# Fitting a nanobody to a nucleotidyl transferase domain

The target was a polymerase nucleotidyl transferase domain-containing protein from Phaeodactylibacter, and the sequence used may cover just one domain of it. The binding site combined a helical surface with a neighbouring strand and the loop that follows it.

Target sequence: MEHSIFETNRTALQSICEKYRVSKLFAFGSVTTARFDYDKSDLDLMVELEHMPPIQKGEYLMAIWNELEQLFGRKVDLLTDQPIQNPYFRSEVFSTRQLIFDGQRKEVSC

Starting nanobody: QVQLQESGGGLVQAGGSLRLSCAASGSISDDDVMGWYRQAPGKEREFVAAIDGDGDTRYADSVKGRFTISRDNAKNTVYLQMNSLKPEDTAVYYCAVLRPGARLIMYWGQGTQVTVSS

In silico complex, binder last:
Amino acid sequence: MEHSIFETNRTALQSICEKYRVSKLFAFGSVTTARFDYDKSDLDLMVELEHMPPIQKGEYLMAIWNELEQLFGRKVDLLTDQPIQNPYFRSEVFSTRQLIFDGQRKEVSC
Amino acid sequence: QVQLQESGGGLVQAGGSLRLSCAASGSISDDDVMGWYRQAPGKEREFVAAIDGDGDTRYADSVKGRFTISRDNAKNTVYLQMNSLKPEDTAVYYCAVLRPGARLIMYWGQGTQVTVSS
């Protein structure tokens, strides 16, 4: 994985994840490869939240999305823990995804 | 594809009231979360209120007790009743819809200006 975008923003990323009770955050797709264009590429992320009431989950997902786009200064594609129906996309996500925040350890992985 | 159109903004004196409406074109489901954000000049966009299809709500601390969000599923419309308005409520108010699922989709309106004079 290319480390610079997540490492550069480590403290802020950790603060966002803790604020909205993220249990795991993954990067996937081009950001995990040499193809990632730091100036132009969308950022592909997958988020899992701690268990919470559905309305709070909705509020937090909206807030996380907004704050991640502001933090990284680019469009974010955000996936959740709900099942991915397309088997080819599902395989791509799970074969490339890398853990970048673990809520049990409260750490950003680079 | 969902498009959102806000209305009901305007100029009002402090202590007054306004009701914002946001009509959604296209299909809205009970799983969608509808809400309001606002942005004052030079400030970050901030959460105001959200409502789900079951009618459960959340509010920013700064508006609790003064603002009420409601939803008419038959009309695909969300409302924000704003009472006891203060000059610090001055902002562009944006309607938002979050569609849950494996891939999140968020739709934003174009915004409606609310100006509260002292």

All structures and binding effects described here were inferred by computation, not observed in experiments. Residues are numbered sequentially along each chain, without an antibody numbering scheme.

In the starting model, the nanobody's second binding loop, CDR2, met target I55, Q56 and E59. Its third, CDR3, covered target L61, M62 and W65 and ran alongside target D77 to T80. A script chose the substitutions, and each mutant was built from and compared with the incumbent, the best design so far.

## 1. D56I

Binder D56, in CDR2, rested against target I55. Replacing it with isoleucine was predicted to be harmful, and the starting design stayed the incumbent.

The new side chain still touched target I55. Pairing two hydrophobic residues looks attractive on paper, but the contacts did not explain why it fared worse.

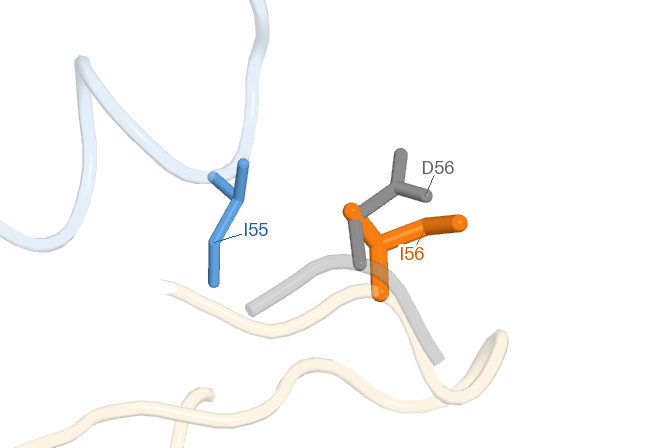
D56I beside target I55, with the old side chain in gray, the new one in orange and target residues in blue. Only one of the repeated predictions is pictured each time, with dashes for its possible hydrogen bonds; the text counts only contacts that most of the models share.

## 2. S29F

Binder S29, in CDR1, had no consistent contact with the target. Phenylalanine here left the modelled interaction about the same and was not kept.

The ring found no steady partner either, which probably explains the indifference. Contacts did appear elsewhere, from binder V33 to target G58 and from binder L98 to target L61, without a net benefit.

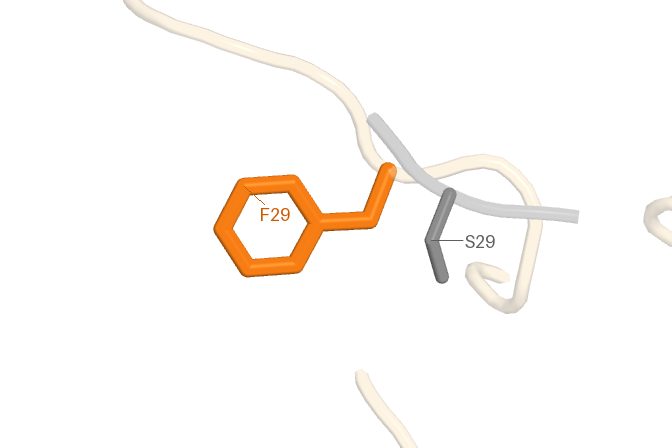
S29F, with no target residue near enough to be drawn.

## 3. M106A

Binder M106, in CDR3, lay against target M62 and W65. Shortening it to alanine was predicted to be helpful, and this mutant became the incumbent.

Alanine still reached both residues. Binder W108 now met target M62 and binder A50 met target I55, while binder D56 and A102 lost touch with target I55 and Q82, respectively. The smaller side chain may have let the nanobody settle more comfortably against the helix.

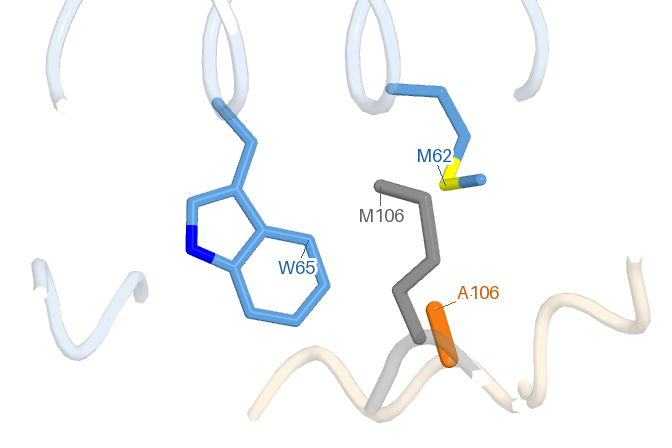
M106A with target M62 and W65.

## 4. I51W, L98W and R103K

Binder I51, in CDR2, only grazed target I55. In CDR3, L98 contacted target G58 and M62, while R103 formed a salt bridge with target D77 and leaned on L79. Together, the substitutions were expected to hurt badly, and none was retained.

The mutant could not be placed reliably on the target, so its contacts were unknown. Crowding by the tryptophans is plausible, but no single substitution could be blamed.

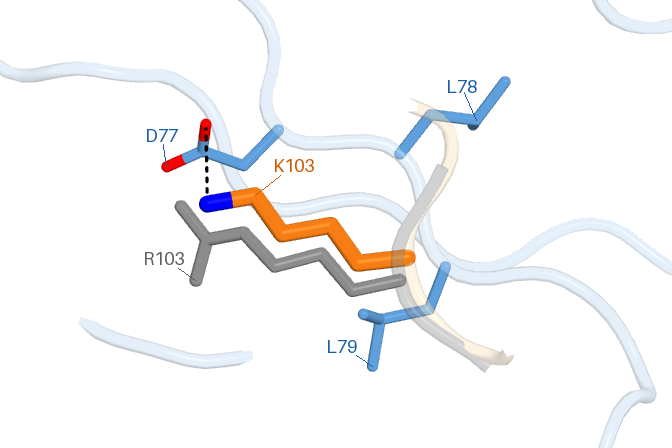
R103K with target D77, L78 and L79.

## 5. G101L

Binder G101, in CDR3, hydrogen-bonded through its backbone to target T80. With leucine there, the modelled interaction got weaker, so glycine stayed.

The hydrogen bond survived, and binder A102 regained its contact with target Q82. These contacts offered no clear explanation, though a greasy side chain may have been poorly suited to this polar spot.

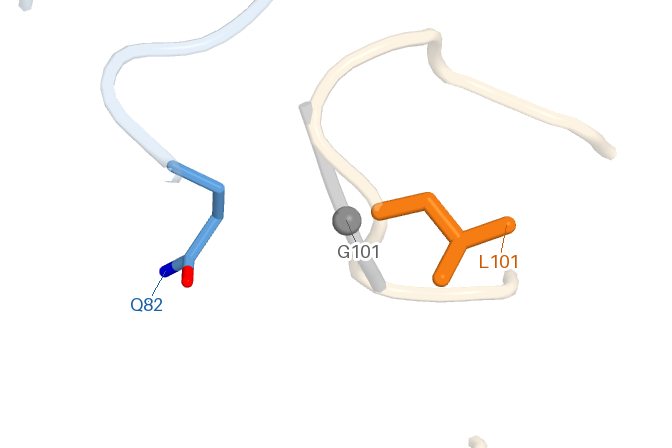
G101L near target Q82.

## 6. A50N, I51T and A106V

In CDR2, binder A50 touched target I55 and binder I51 brushed it, while A106 in CDR3 sat against target M62 and W65. The combination was predicted to be harmful and was dropped.

Binder N50 hydrogen-bonded to the backbone of target I55, and binder D56 touched that residue again. Binder T51 had no steady partner, and V106 kept target M62 but lost W65. Placing a polar group by a hydrophobic residue or enlarging position 106 could each have carried a cost, but their effects were not separated.

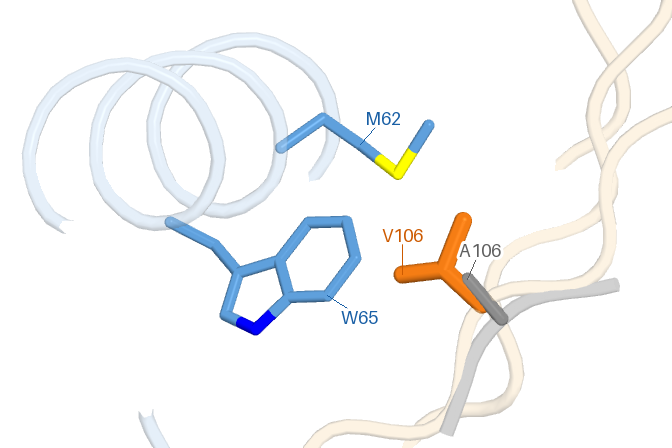
A106V with target M62 and W65.

## 7. L98F

Binder L98 sat over target G58 and M62 on the helix. Phenylalanine made the modelled interaction much weaker, and the incumbent stood.

The ring kept both contacts and also reached target L61. Touching more of a target need not mean fitting it better: a broad, rigid ring was probably too bulky for this space.

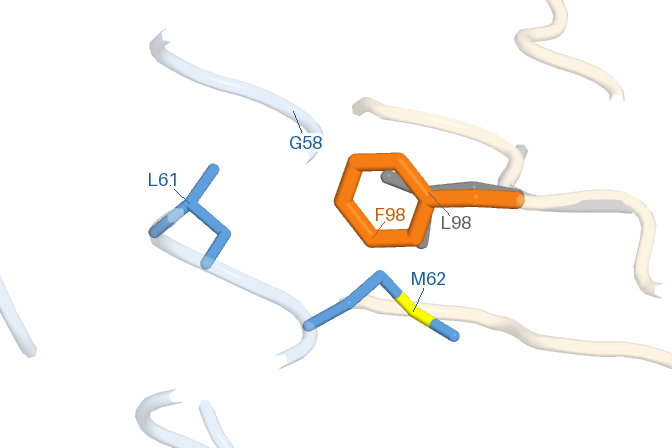
L98F with target G58, L61 and M62.

## 8. A102P

Binder A102, in CDR3, shared a backbone hydrogen bond with target T80 and touched target I84. Proline was predicted to be harmless, but offered no clear gain and was not adopted.

Both interactions persisted. Proline lacks a backbone NH but can still accept a hydrogen bond through its carbonyl, and its ring apparently suited the existing shape of the loop.

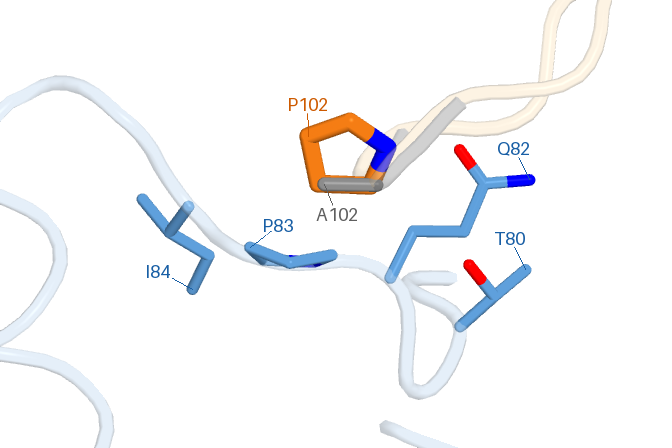
A102P with target T80, Q82, P83 and I84.

## 9. L98T

This substitution put threonine in place of the binder leucine that contacted target G58 and M62. It was expected to hurt and was set aside.

Threonine reached only target M62. Binder Y37 also lost target M62, and binder D52 lost target I55. A smaller, more polar side chain likely covered this hydrophobic surface less well.

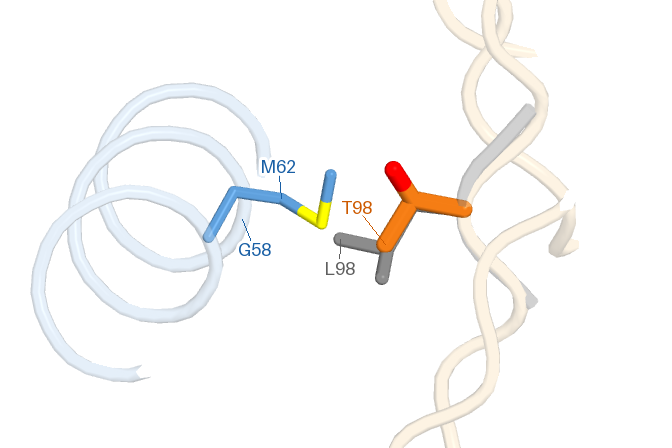
L98T with target G58 and M62.

## 10. V33L, P100I and I105S

Binder V33, in CDR1, made only glancing contact with target I55. In CDR3, P100 and I105 similarly skimmed target Q82 and W65, respectively. With all three replaced, the modelled interaction got stronger, and the substitutions joined M106A in a new incumbent.

Binder L33 now rested on target I55 and G58, and binder I100 reached target L61, while S105 remained at the fringe of target W65. Better hydrophobic coverage of the helix was a likely reason, although this mutant alone could not assign the credit.

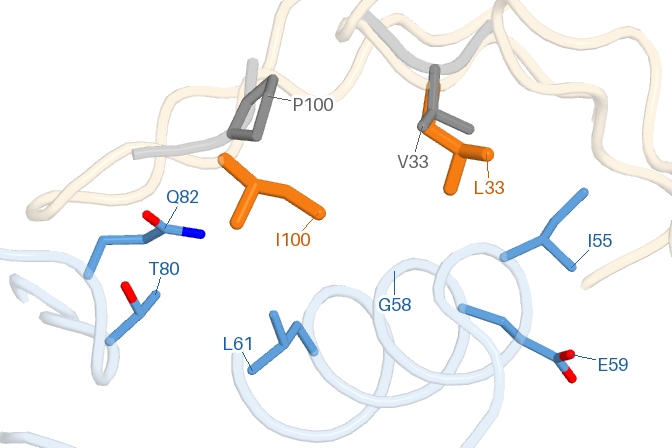
V33L and P100I with target I55, G58, E59, L61, T80 and Q82.

## 11. L104S

Binder L104, in CDR3, nestled among target L61, W65, L78 and T80, and its backbone hydrogen-bonded to that of L78. Serine was predicted to be very harmful, so leucine remained.

The backbone bond held, but of the other contacts only target W65 was left. This suggested that the leucine was a hydrophobic anchor between helix and strand, a role that backbone pairing alone could not fill.

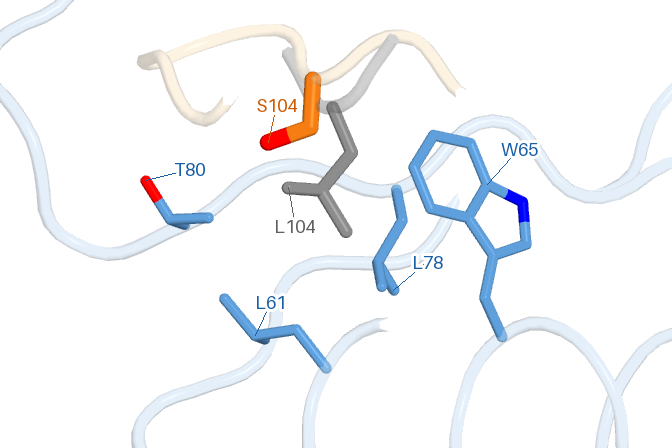
L104S with target L61, W65, L78 and T80.

## 12. I100P

Binder I100 lay against target L61. Restoring the original proline weakened the modelled interaction, and the incumbent kept its isoleucine.

Proline lost target L61 and merely brushed Q82. Because this reversal isolated one substitution from mutant 10, it showed that I100 contributed in its own right, probably through its hydrophobic contact with the helix.

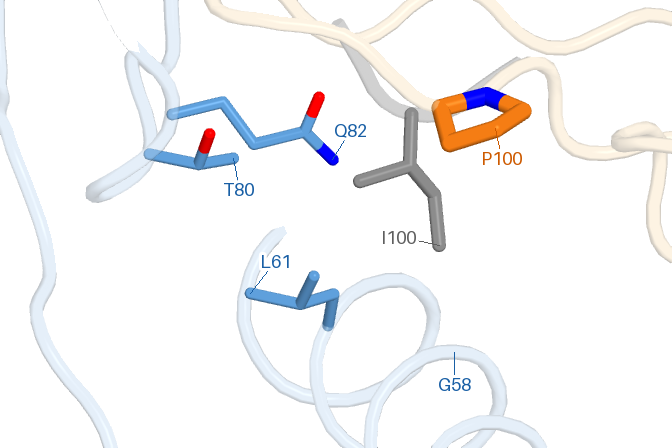
I100P with target G58, L61, T80 and Q82.

## 13. R58K, G101S and A106Y

Binder R58, in CDR2, lay along target I55 and Q56 and formed a salt bridge with E59. Binder G101 bonded to target T80, and binder A106 touched target M62 and W65. Changing all three was expected to hurt severely, and the mutant was discarded.

Lysine touched target E59 but lost the salt bridge and arginine's other contacts. Serine kept the backbone bond, and tyrosine kept alanine's partners. The loss of arginine's reach or the added bulk at position 106 could explain the result, but neither was isolated.

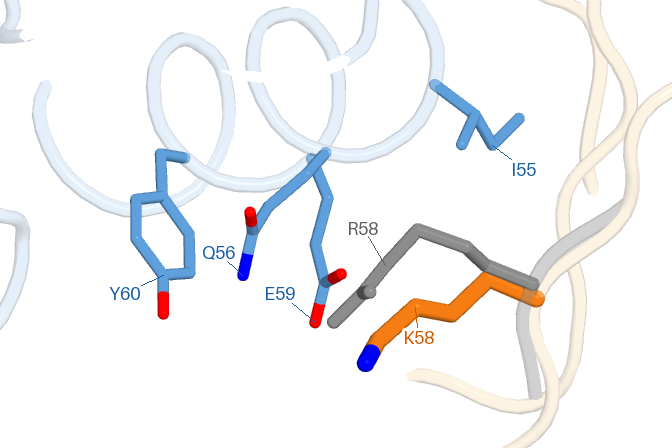
R58K with target I55, Q56, E59 and Y60.

## 14. D52N, R103L and S105V

Binder D52, in CDR2, contacted target I55. Binder R103 paired with target D77 and touched L79, while binder S105 hardly reached target W65. The set was predicted to be harmless but no improvement, leaving the incumbent in place.

Asparagine and valine kept the contacts of their predecessors. Leucine lay against target D77 and L79 with no salt bridge, so that charge pair seemed dispensable, unless the other substitutions compensated for it.

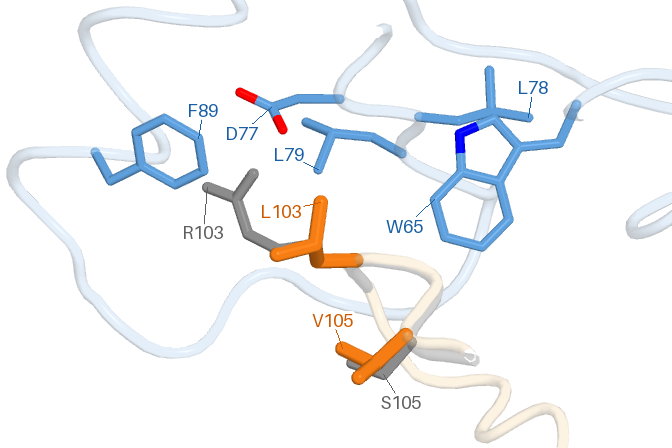
R103L and S105V with target W65, D77, L78, L79 and F89.

## 15. L33Y

Binder L33 covered target I55 and G58. With tyrosine, the modelled interaction was essentially unchanged, and leucine was retained.

Tyrosine kept those contacts, reached target E59 and hydrogen-bonded to its backbone. The new bond may have only repaid the cost of taking polar groups away from water.

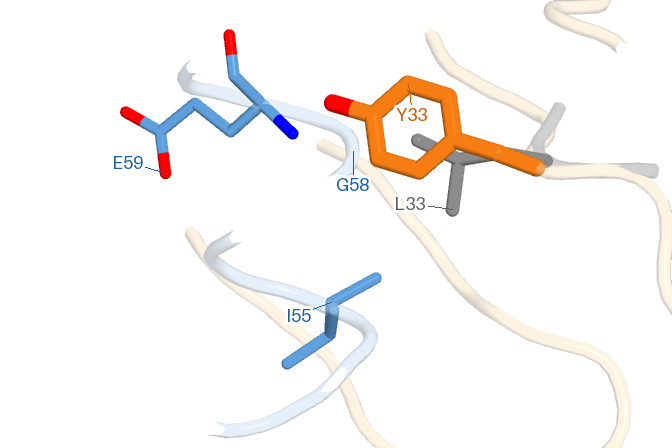
L33Y with target I55, G58 and E59.

## 16. L98I

Binder L98, still touching target G58 and M62, was exchanged for its isomer. The substitution was expected to help, and the mutant became the incumbent.

Isoleucine contacted only target M62, and its neighbours shifted. Binder I100 gained target T80, and binder L104 traded target T80 for M62. Binder L33 lost target G58, and binder Y37 lost target M62. Considering phenylalanine and threonine too, the position seemed to suit a medium-sized aliphatic residue, with isoleucine's branching perhaps seating CDR3 better.

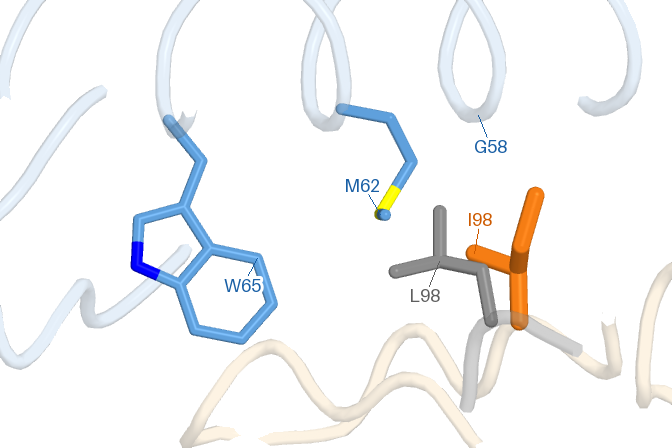
L98I with target G58, M62 and W65.

## 17. G101E

Binder G101 held target T80 through a backbone hydrogen bond. Glutamate was predicted to be harmless, with no real advantage, and was not carried forward.

The bond was again preserved. Since glutamate was tolerated where leucine had not been, albeit in an earlier incumbent, side-chain character may have mattered more here than size.

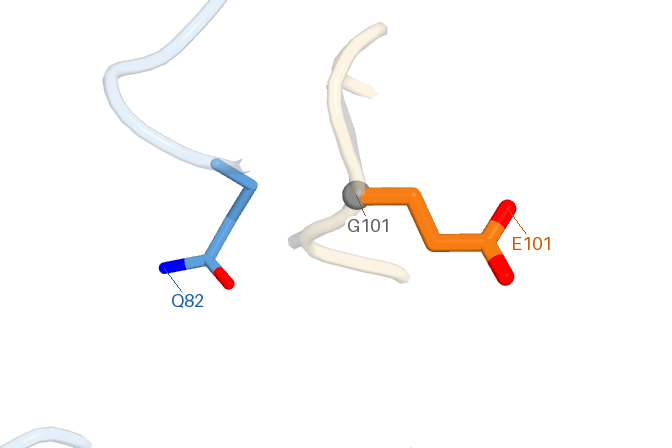
G101E near target Q82.

## What the target wants from a binder

The best design was mutant 16, carrying V33L, L98I, P100I, I105S and M106A. Its modelled interaction was far stronger than that of the starting nanobody, and its interface was predicted with confidence.

Final nanobody: QVQLQESGGGLVQAGGSLRLSCAASGSISDDDLMGWYRQAPGKEREFVAAIDGDGDTRYADSVKGRFTISRDNAKNTVYLQMNSLKPEDTAVYYCAVIRIGARLSAYWGQGTQVTVSS

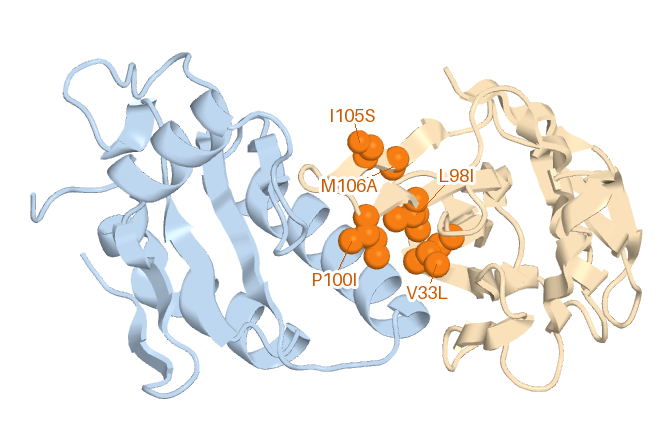
The final complex, with the target in pale blue, the binder in pale orange and the side chains that differ from the start as orange spheres.

The predictions favored well-fitted aliphatic side chains against the target's helix. On the binder, that meant leucine at 104 against target L61, M62 and W65, isoleucine at 98 against target M62, and isoleucine at 100 against target K57, L61 and T80. A small alanine was favored at binder position 106, with framework W108 joining it on target M62.

Around this core, the favored design used the backbone of binder G101, A102 and L104 to hydrogen-bond with target T80 and L78. Binder L33, A50 and R58 gathered around target I55, with the arginine also forming a salt bridge to target E59. There was some latitude at binder positions 29, 33 and 102 and, when changed together, at 52, 103 and 105.

The predictions argued against serine at binder position 104, an aromatic or small polar residue at 98, proline at 100, and the hydrophobic replacements tried at 56 and 101. Replacing binder R58 or enlarging A106 also looked risky, although those substitutions came in combinations. Overall, the models favored hydrophobic side chains of a suitable size and shape over extra bulk or additional hydrogen bonds.